The target is a DUF86 domain-containing protein from Methanofastidiosum.

Target sequence: MHVKYNYFGDIIYKINILKNSLGILESEGLEVSEFKDELDSIYCEINNSIKTKNYDPHVRNEVLREYISLKRRIFNFMHKQPQII

Starting nanobody, numbered sequentially along the chain: QVQLVESGGGLVQAGGSLRLSCAASGSISSLNTMGWYRQAPGKQRELVATIHLFGFLLYADSVKGRFTISRDNAKNTVYLQMNSLKPEDTAVYYCRHINVYPSGNYDYWGQGTQVTVSS

This is the structural model for those sequences.
């Protein structure tokens, strides 16, 4: 029980940091709505898994894969922003 | 509880340079963002430059190639080197510091320092 709940705990921490990072980018005028929507979808997957008590390792692995993909695309998006040459 | 101390503003002729500094103290998070905003009379506050999480930089188009943001993590201090200053750069410059936690973002603003560029 306790072990399965903690199974998502570190992922939840990571997506919360990513959400707050997107909020900063948005406050600076960057268009991040598609990233925010995708992040909300990941939250929905986690919440549904907890609500239905579905702690299938395949669900966790898919959530983790989605997080890694999203983080990478946000980093690439930030690298494309204008910087001093 | 973050305190910001700004310095380096003043009067300068067009084409001149200034260096702004902003030292942050208090409860500084390991993940944070620091940057500079400015507000000219009758205008909305606008982004000038920021150092994002993980070290990425963002500049307003109007200052690219002229301004350089940098940071000394040991001193929790952000700098803005402003070169080739124009009268259009005249504004109050504000330091912004954001602590980032899983629970949310905590914004802190400096009191501002006046930069005046004469033609």

All structures here are models, and each verdict on whether a mutation helps, harms or preserves binding comes from computation rather than measurement.

The first trial, L53W in CDR2, gives a predicted gain over the starting design. The binder's Leu53 only rested against target Ser21, whereas Trp53 hydrogen-bonds to that serine and reaches Ile17. The indole probably suits this helix because it combines a broad nonpolar face with a hydrogen-bond donor. Nearby, binder Phe54 picks up target Leu25 and Met78. This variant becomes the current lead.

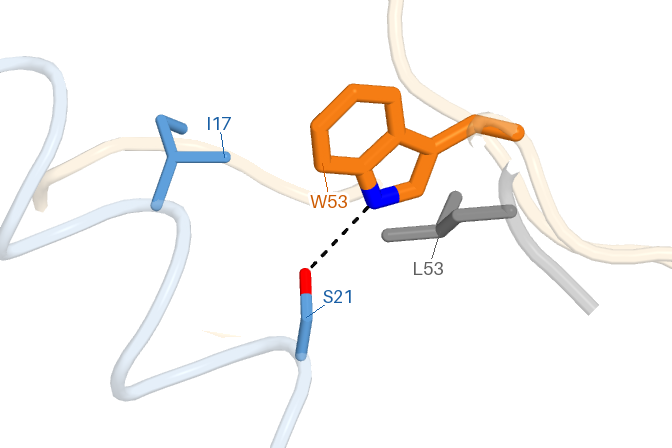
L53W beside target Ile17 and Ser21, with the old side chain in gray, the new one in orange and target residues in blue. In every panel, a dashed line is a polar contact in that particular model; a bond that most other predictions lack is treated as absent in the text.

With N105F in CDR3, predicted binding is reduced. The binder's Asn105 hydrogen-bonded to the backbone of target Asn20 while lying against Asn20 and Ile24. Phenylalanine keeps that packing and adds Gly23, but cannot form the bond, and binder Val100 slips off target Ile17. The extra surface apparently does not repay these losses, and Asn105 stays.

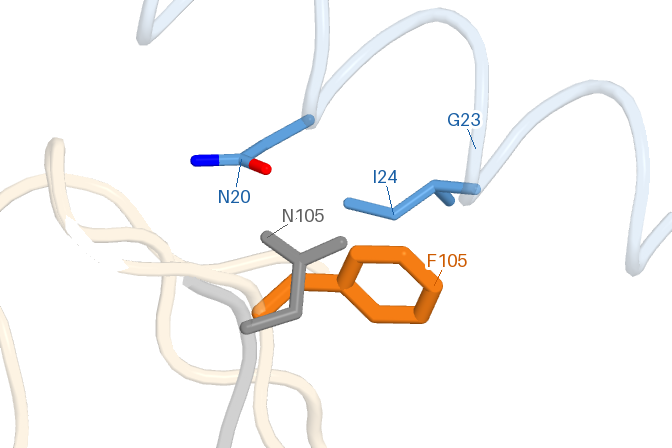
N105F with target Asn20, Gly23 and Ile24.

S103R, also in CDR3, leaves predicted binding essentially unchanged. Serine and arginine alike only graze target Asn20, so the added charge seems to find no partner. The mutation is not kept.

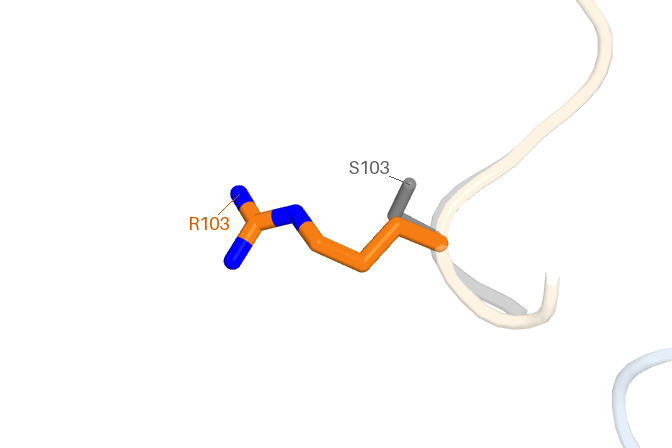
S103R, with no target residue near enough to be drawn.

P102A comes out about level with the current lead in the prediction. The binder's Pro102 lay against target Tyr13 and Ile17. Alanine gives up Ile17, as does binder Val100, but retains Tyr13 and the backbone hydrogen bond to Asn20. The proline ring therefore looks dispensable, although the lead retains it.

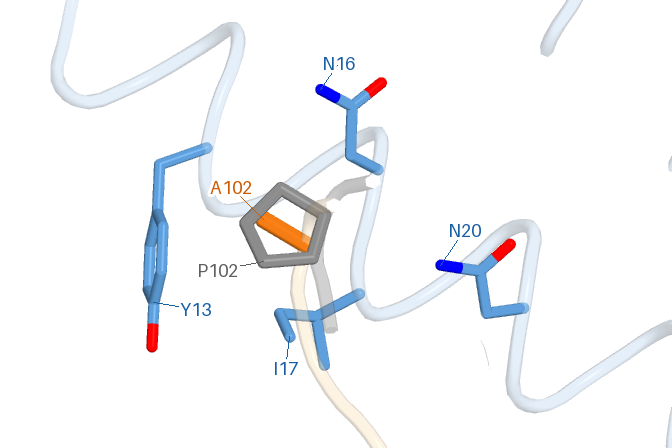
P102A with target Tyr13, Asn16, Ile17 and Asn20.

For L31F in CDR1, the prediction is a near tie. Leucine touched target Ile17, and the larger ring extends to Tyr13 as well. Meanwhile binder Phe54 loses target Met78, and new contacts appear at target Gln83 and Ile84. These shifts may cancel, and the lead is left as it was.

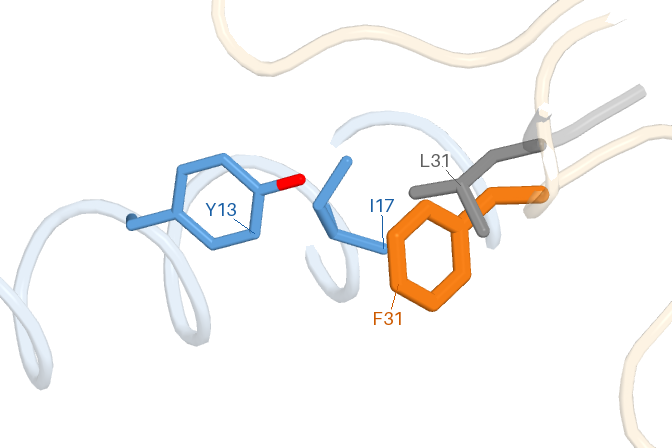
L31F with target Tyr13 and Ile17.

F54T in CDR2 brings a predicted loss. The binder's Phe54 covered target Leu25 and Met78, while the short, polar threonine makes no lasting contact. Neighboring Trp53 also loses its hold on target Ile17 and Ser21, which suggests that the phenyl ring both fills a hydrophobic patch and steadies the loop. Phe54 is retained.

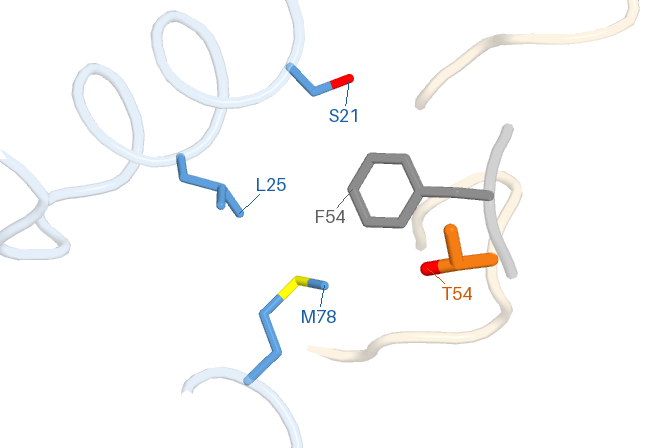
F54T with target Ser21, Leu25 and Met78.

Y59M+R96I+V100R+Y101A falls far behind in the prediction and is discarded. In the lead, binder Val100 sat on target Ile17 and the backbone of Tyr101 bonded to target Asn20, while Tyr59 and Arg96 were marginal to the interface. The variant cannot be placed reliably on the target. Arginine against nonpolar Ile17 is a plausible problem, but no mutation can be singled out.

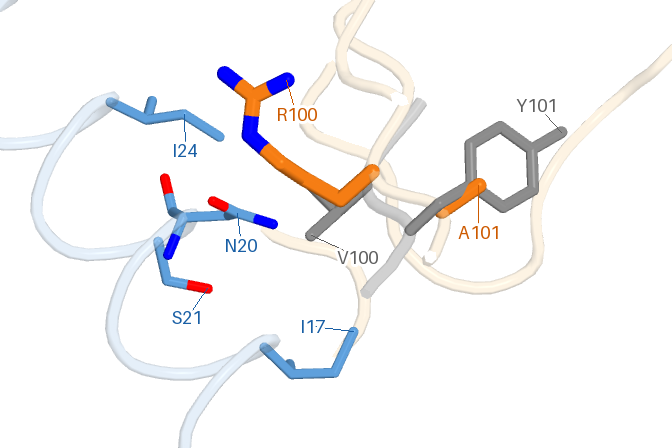
V100R and Y101A laid onto the earlier design's pose, with target Ile17, Asn20, Ser21 and Ile24.

T33V+F56A improves predicted binding. In CDR1, Thr33 scarcely reached target Ile24, and valine, similar in shape but nonpolar, settles against it. In CDR2, Phe56 lay on target Leu25, Leu30 and Met78, whereas alanine sits against Phe75 and Met78. Binder Phe54 trades target Leu25 for Ile74, and His52 gains Met78. Removing bulk may let the loop seat better, though the two mutations' shares are unknown. Both enter the current lead.

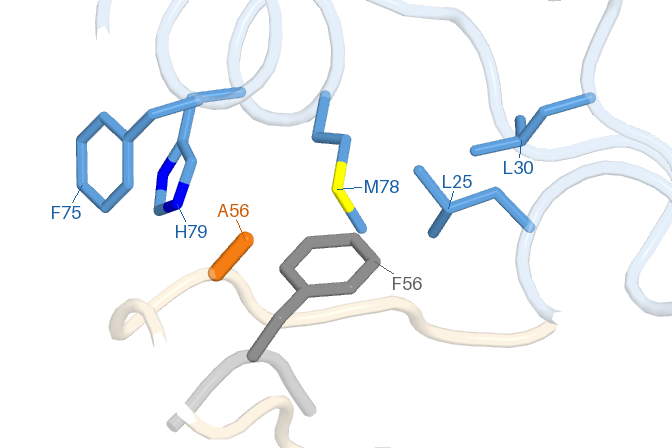
F56A with target Leu25, Leu30, Phe75, Met78 and His79.

V33K produces a large predicted loss. Lysine still touches target Ile24, as valine did, and even forms a salt bridge with Glu28. However, binder Thr50 no longer rests on that glutamate, and Phe54 loses target Ile74. A long, charged side chain may crowd this spot or be costly to bury, enough to outweigh the ion pair. Val33 stays.

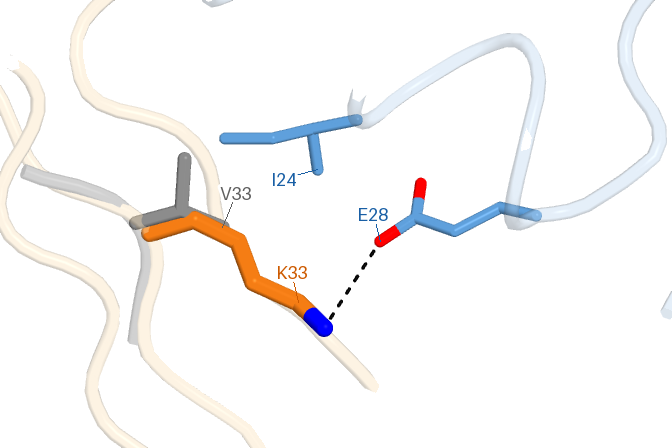
V33K with target Ile24 and Glu28.

With L31V+F54W+V100Y+G104T, predicted binding is sharply reduced. The lead's Leu31 and Val100 met at target Ile17, Phe54 covered target Ile74, Phe75 and Met78, and Gly104 only brushed target Asn20. Resizing so many side chains may spoil the fit, but without a trustworthy model of the complex the cause stays open. None is kept.

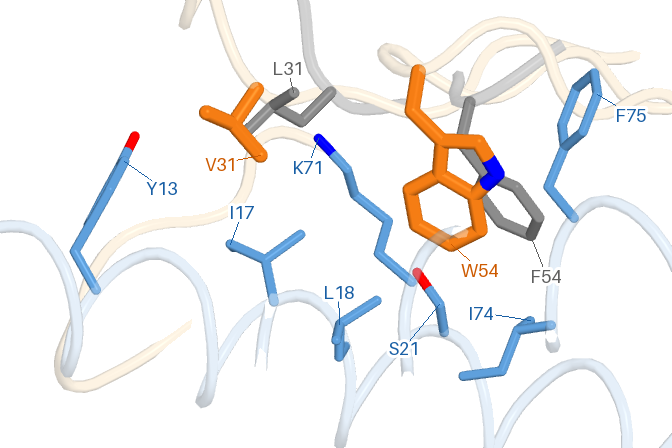
F54W and L31V with target Tyr13, Ile17, Leu18, Ser21, Lys71, Ile74 and Phe75.

L57F in CDR2 makes no appreciable difference to predicted binding. Leucine hovered near target Met78 and His79, while phenylalanine lies against His79 and bonds to it through its own backbone. Binder Lys64 loses target Gln83. Extra contact at this edge seems to be worth little, and the mutation is set aside.

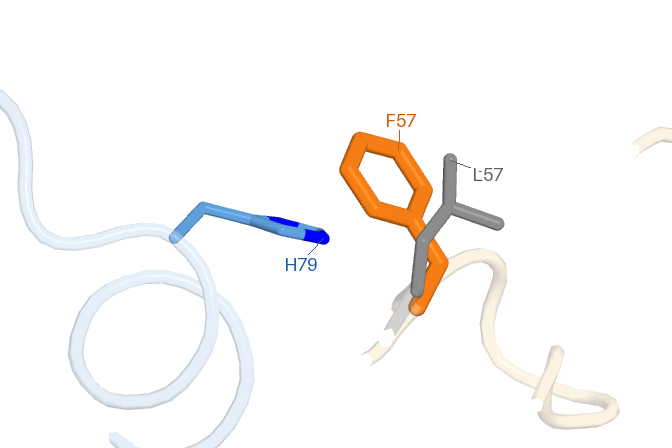
L57F with target His79.

W53T comes out far behind in the prediction. The binder's Trp53 spanned target Ile17 and Lys71 and hydrogen-bonded to Ser21. Threonine, despite its hydroxyl, holds none of them, presumably because it is too short. Binder Phe54 also loses target Ile74 and Met78, and Leu31 loses Tyr13. The tryptophan appears to anchor its neighbors and remains in the lead.

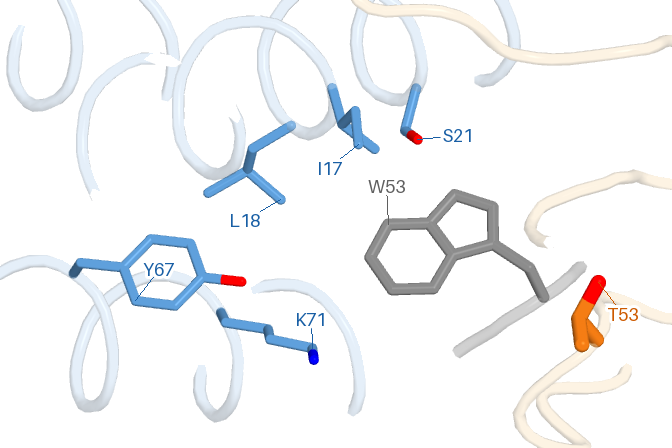
W53T with target Ile17, Leu18, Ser21, Tyr67 and Lys71.

F54W+Y59R+P102A+N105T yields a predicted loss and is dropped. Binder Trp54 keeps target Phe75 and Met78 but misses Ile74, and Trp53 loses its bond to target Ser21. Thr105 preserves packing but lacks the asparagine's bond to the target Asn20 backbone. Arg59 is as peripheral as the tyrosine was, and Ala102 keeps the proline's contacts. Since P102A was neutral alone, positions 54 and 105 are the likelier causes.

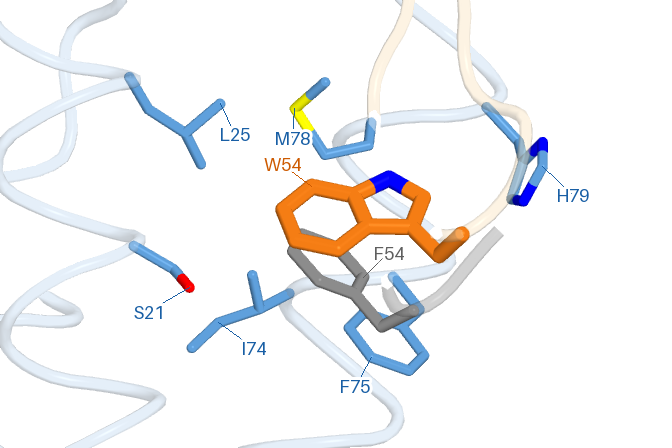
F54W with target Ser21, Leu25, Ile74, Phe75, Met78 and His79.

I28T+L31F+H52Y+V100I comes out ahead in the prediction. Binder position 28 makes no lasting contact either way, and Phe31 covers target Tyr13 and Ile17 as leucine did. Tyr52 gives up the histidine's bond to target Glu28 but adds Ile24 to Leu25 and Met78. Ile100 extends beyond valine's contact with target Ile17 to Ser21 and Ile24.

Target Glu28 also changes partners, leaving binder Leu47 and Thr50 for a hydrogen bond with framework Tyr37 and a salt bridge with Arg96. L31F was neutral in an earlier lead, so fuller packing at positions 52 and 100 is a plausible, though unisolated, explanation. All four mutations are carried forward.

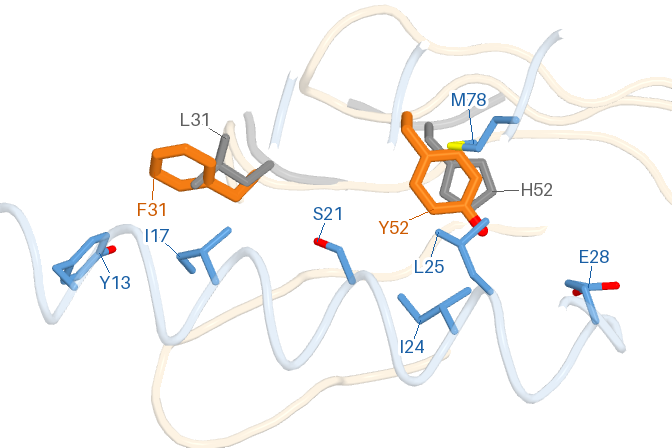
H52Y and L31F with target Tyr13, Ile17, Ser21, Ile24, Leu25, Glu28 and Met78.

G55Q+L58E in CDR2 causes a large predicted loss and is not adopted. The binder's Gly55 skimmed target Phe75, and Leu58 rested on target Leu30 and Met78. No dependable arrangement emerges for the variant. Glutamate would bring charge onto a nonpolar patch near target Glu28, and replacing glycine could strain the loop, so either might be responsible.

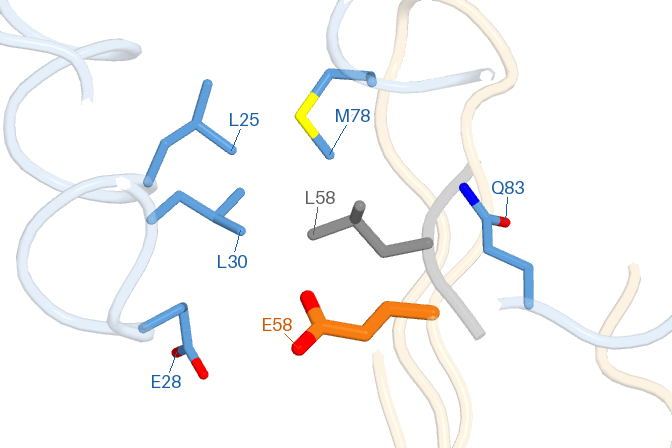
L58E with target Leu25, Glu28, Leu30, Met78 and Gln83.

Predicted binding is greatly reduced by W53A+F54M+Y59H+P102L, and the lead stands. The mutations remove the binder rings covering target Ile17, Ser21, Lys71, Ile74, Phe75 and Met78, and alter both peripheral Tyr59 and the proline beside target Tyr13 and Asn16. The variant's placement is too uncertain to read contacts from. Losing Trp53 could be enough, judging by W53T, but that is an inference.

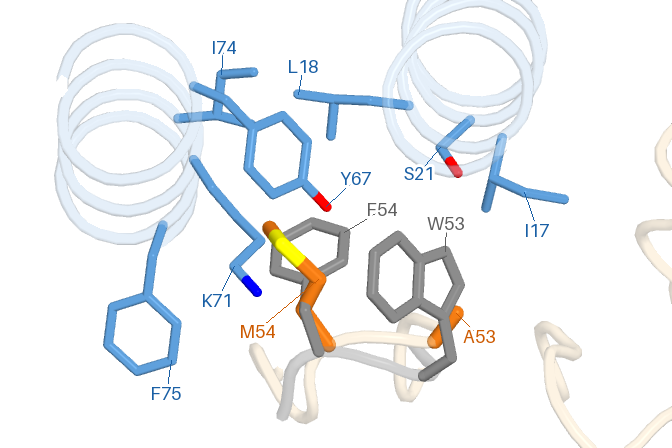
F54M and W53A laid onto the earlier design's pose, with target Ile17, Leu18, Ser21, Tyr67, Lys71, Ile74 and Phe75.

The best design overall carries I28T+L31F+T33V+H52Y+L53W+F56A+V100I. It comes out far ahead of the starting nanobody in the prediction, with a confidently modelled interface.

Final sequence: QVQLVESGGGLVQAGGSLRLSCAASGSTSSFNVMGWYRQAPGKQRELVATIYWFGALLYADSVKGRFTISRDNAKNTVYLQMNSLKPEDTAVYYCRHINIYPSGNYDYWGQGTQVTVSS

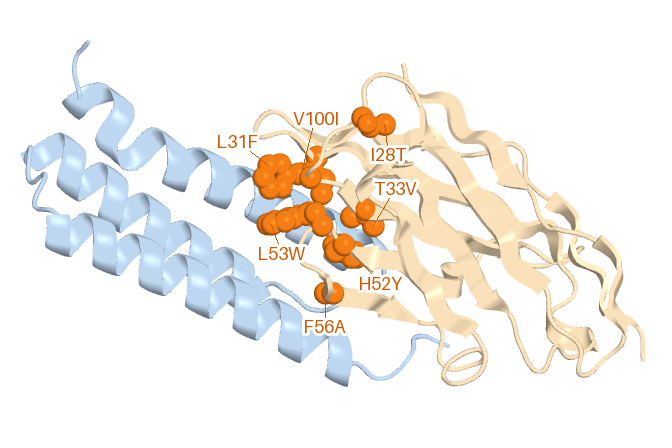
The whole final complex, with the target in pale blue, the binder in pale orange and side chains that differ from the start as orange spheres.

Against this target, the predictions favor a mostly nonpolar surface laid across its helices, secured by a few hydrogen bonds. The best-supported choices are binder Trp53, which covers target Ile17 and Lys71 and bonds to Ser21, and Phe54, which lies on target Ile74, Phe75 and Met78. Around them, the favored design uses leucine or phenylalanine at 31 for target Tyr13 and Ile17, Val33, Tyr52, Ile98 and Ile100 around target Ile24, a small residue at 56, and Leu58 against target Leu30 and Met78. Several of these were selected only in combination.

The favored polar contacts are with target Asn20, through binder Asn105 and the backbone of positions 101 and 102, and with target Glu28, through binder Tyr37 and Arg96. Single substitutions at binder positions 57, 102 and 103 offer no predicted benefit. The predictions argue against shrinking 53 or 54, removing the hydrogen bond at 105, and placing lysine at 33 even for a salt bridge. More tentatively, they also disfavor tryptophan at 54 and charged side chains at 58 or 100.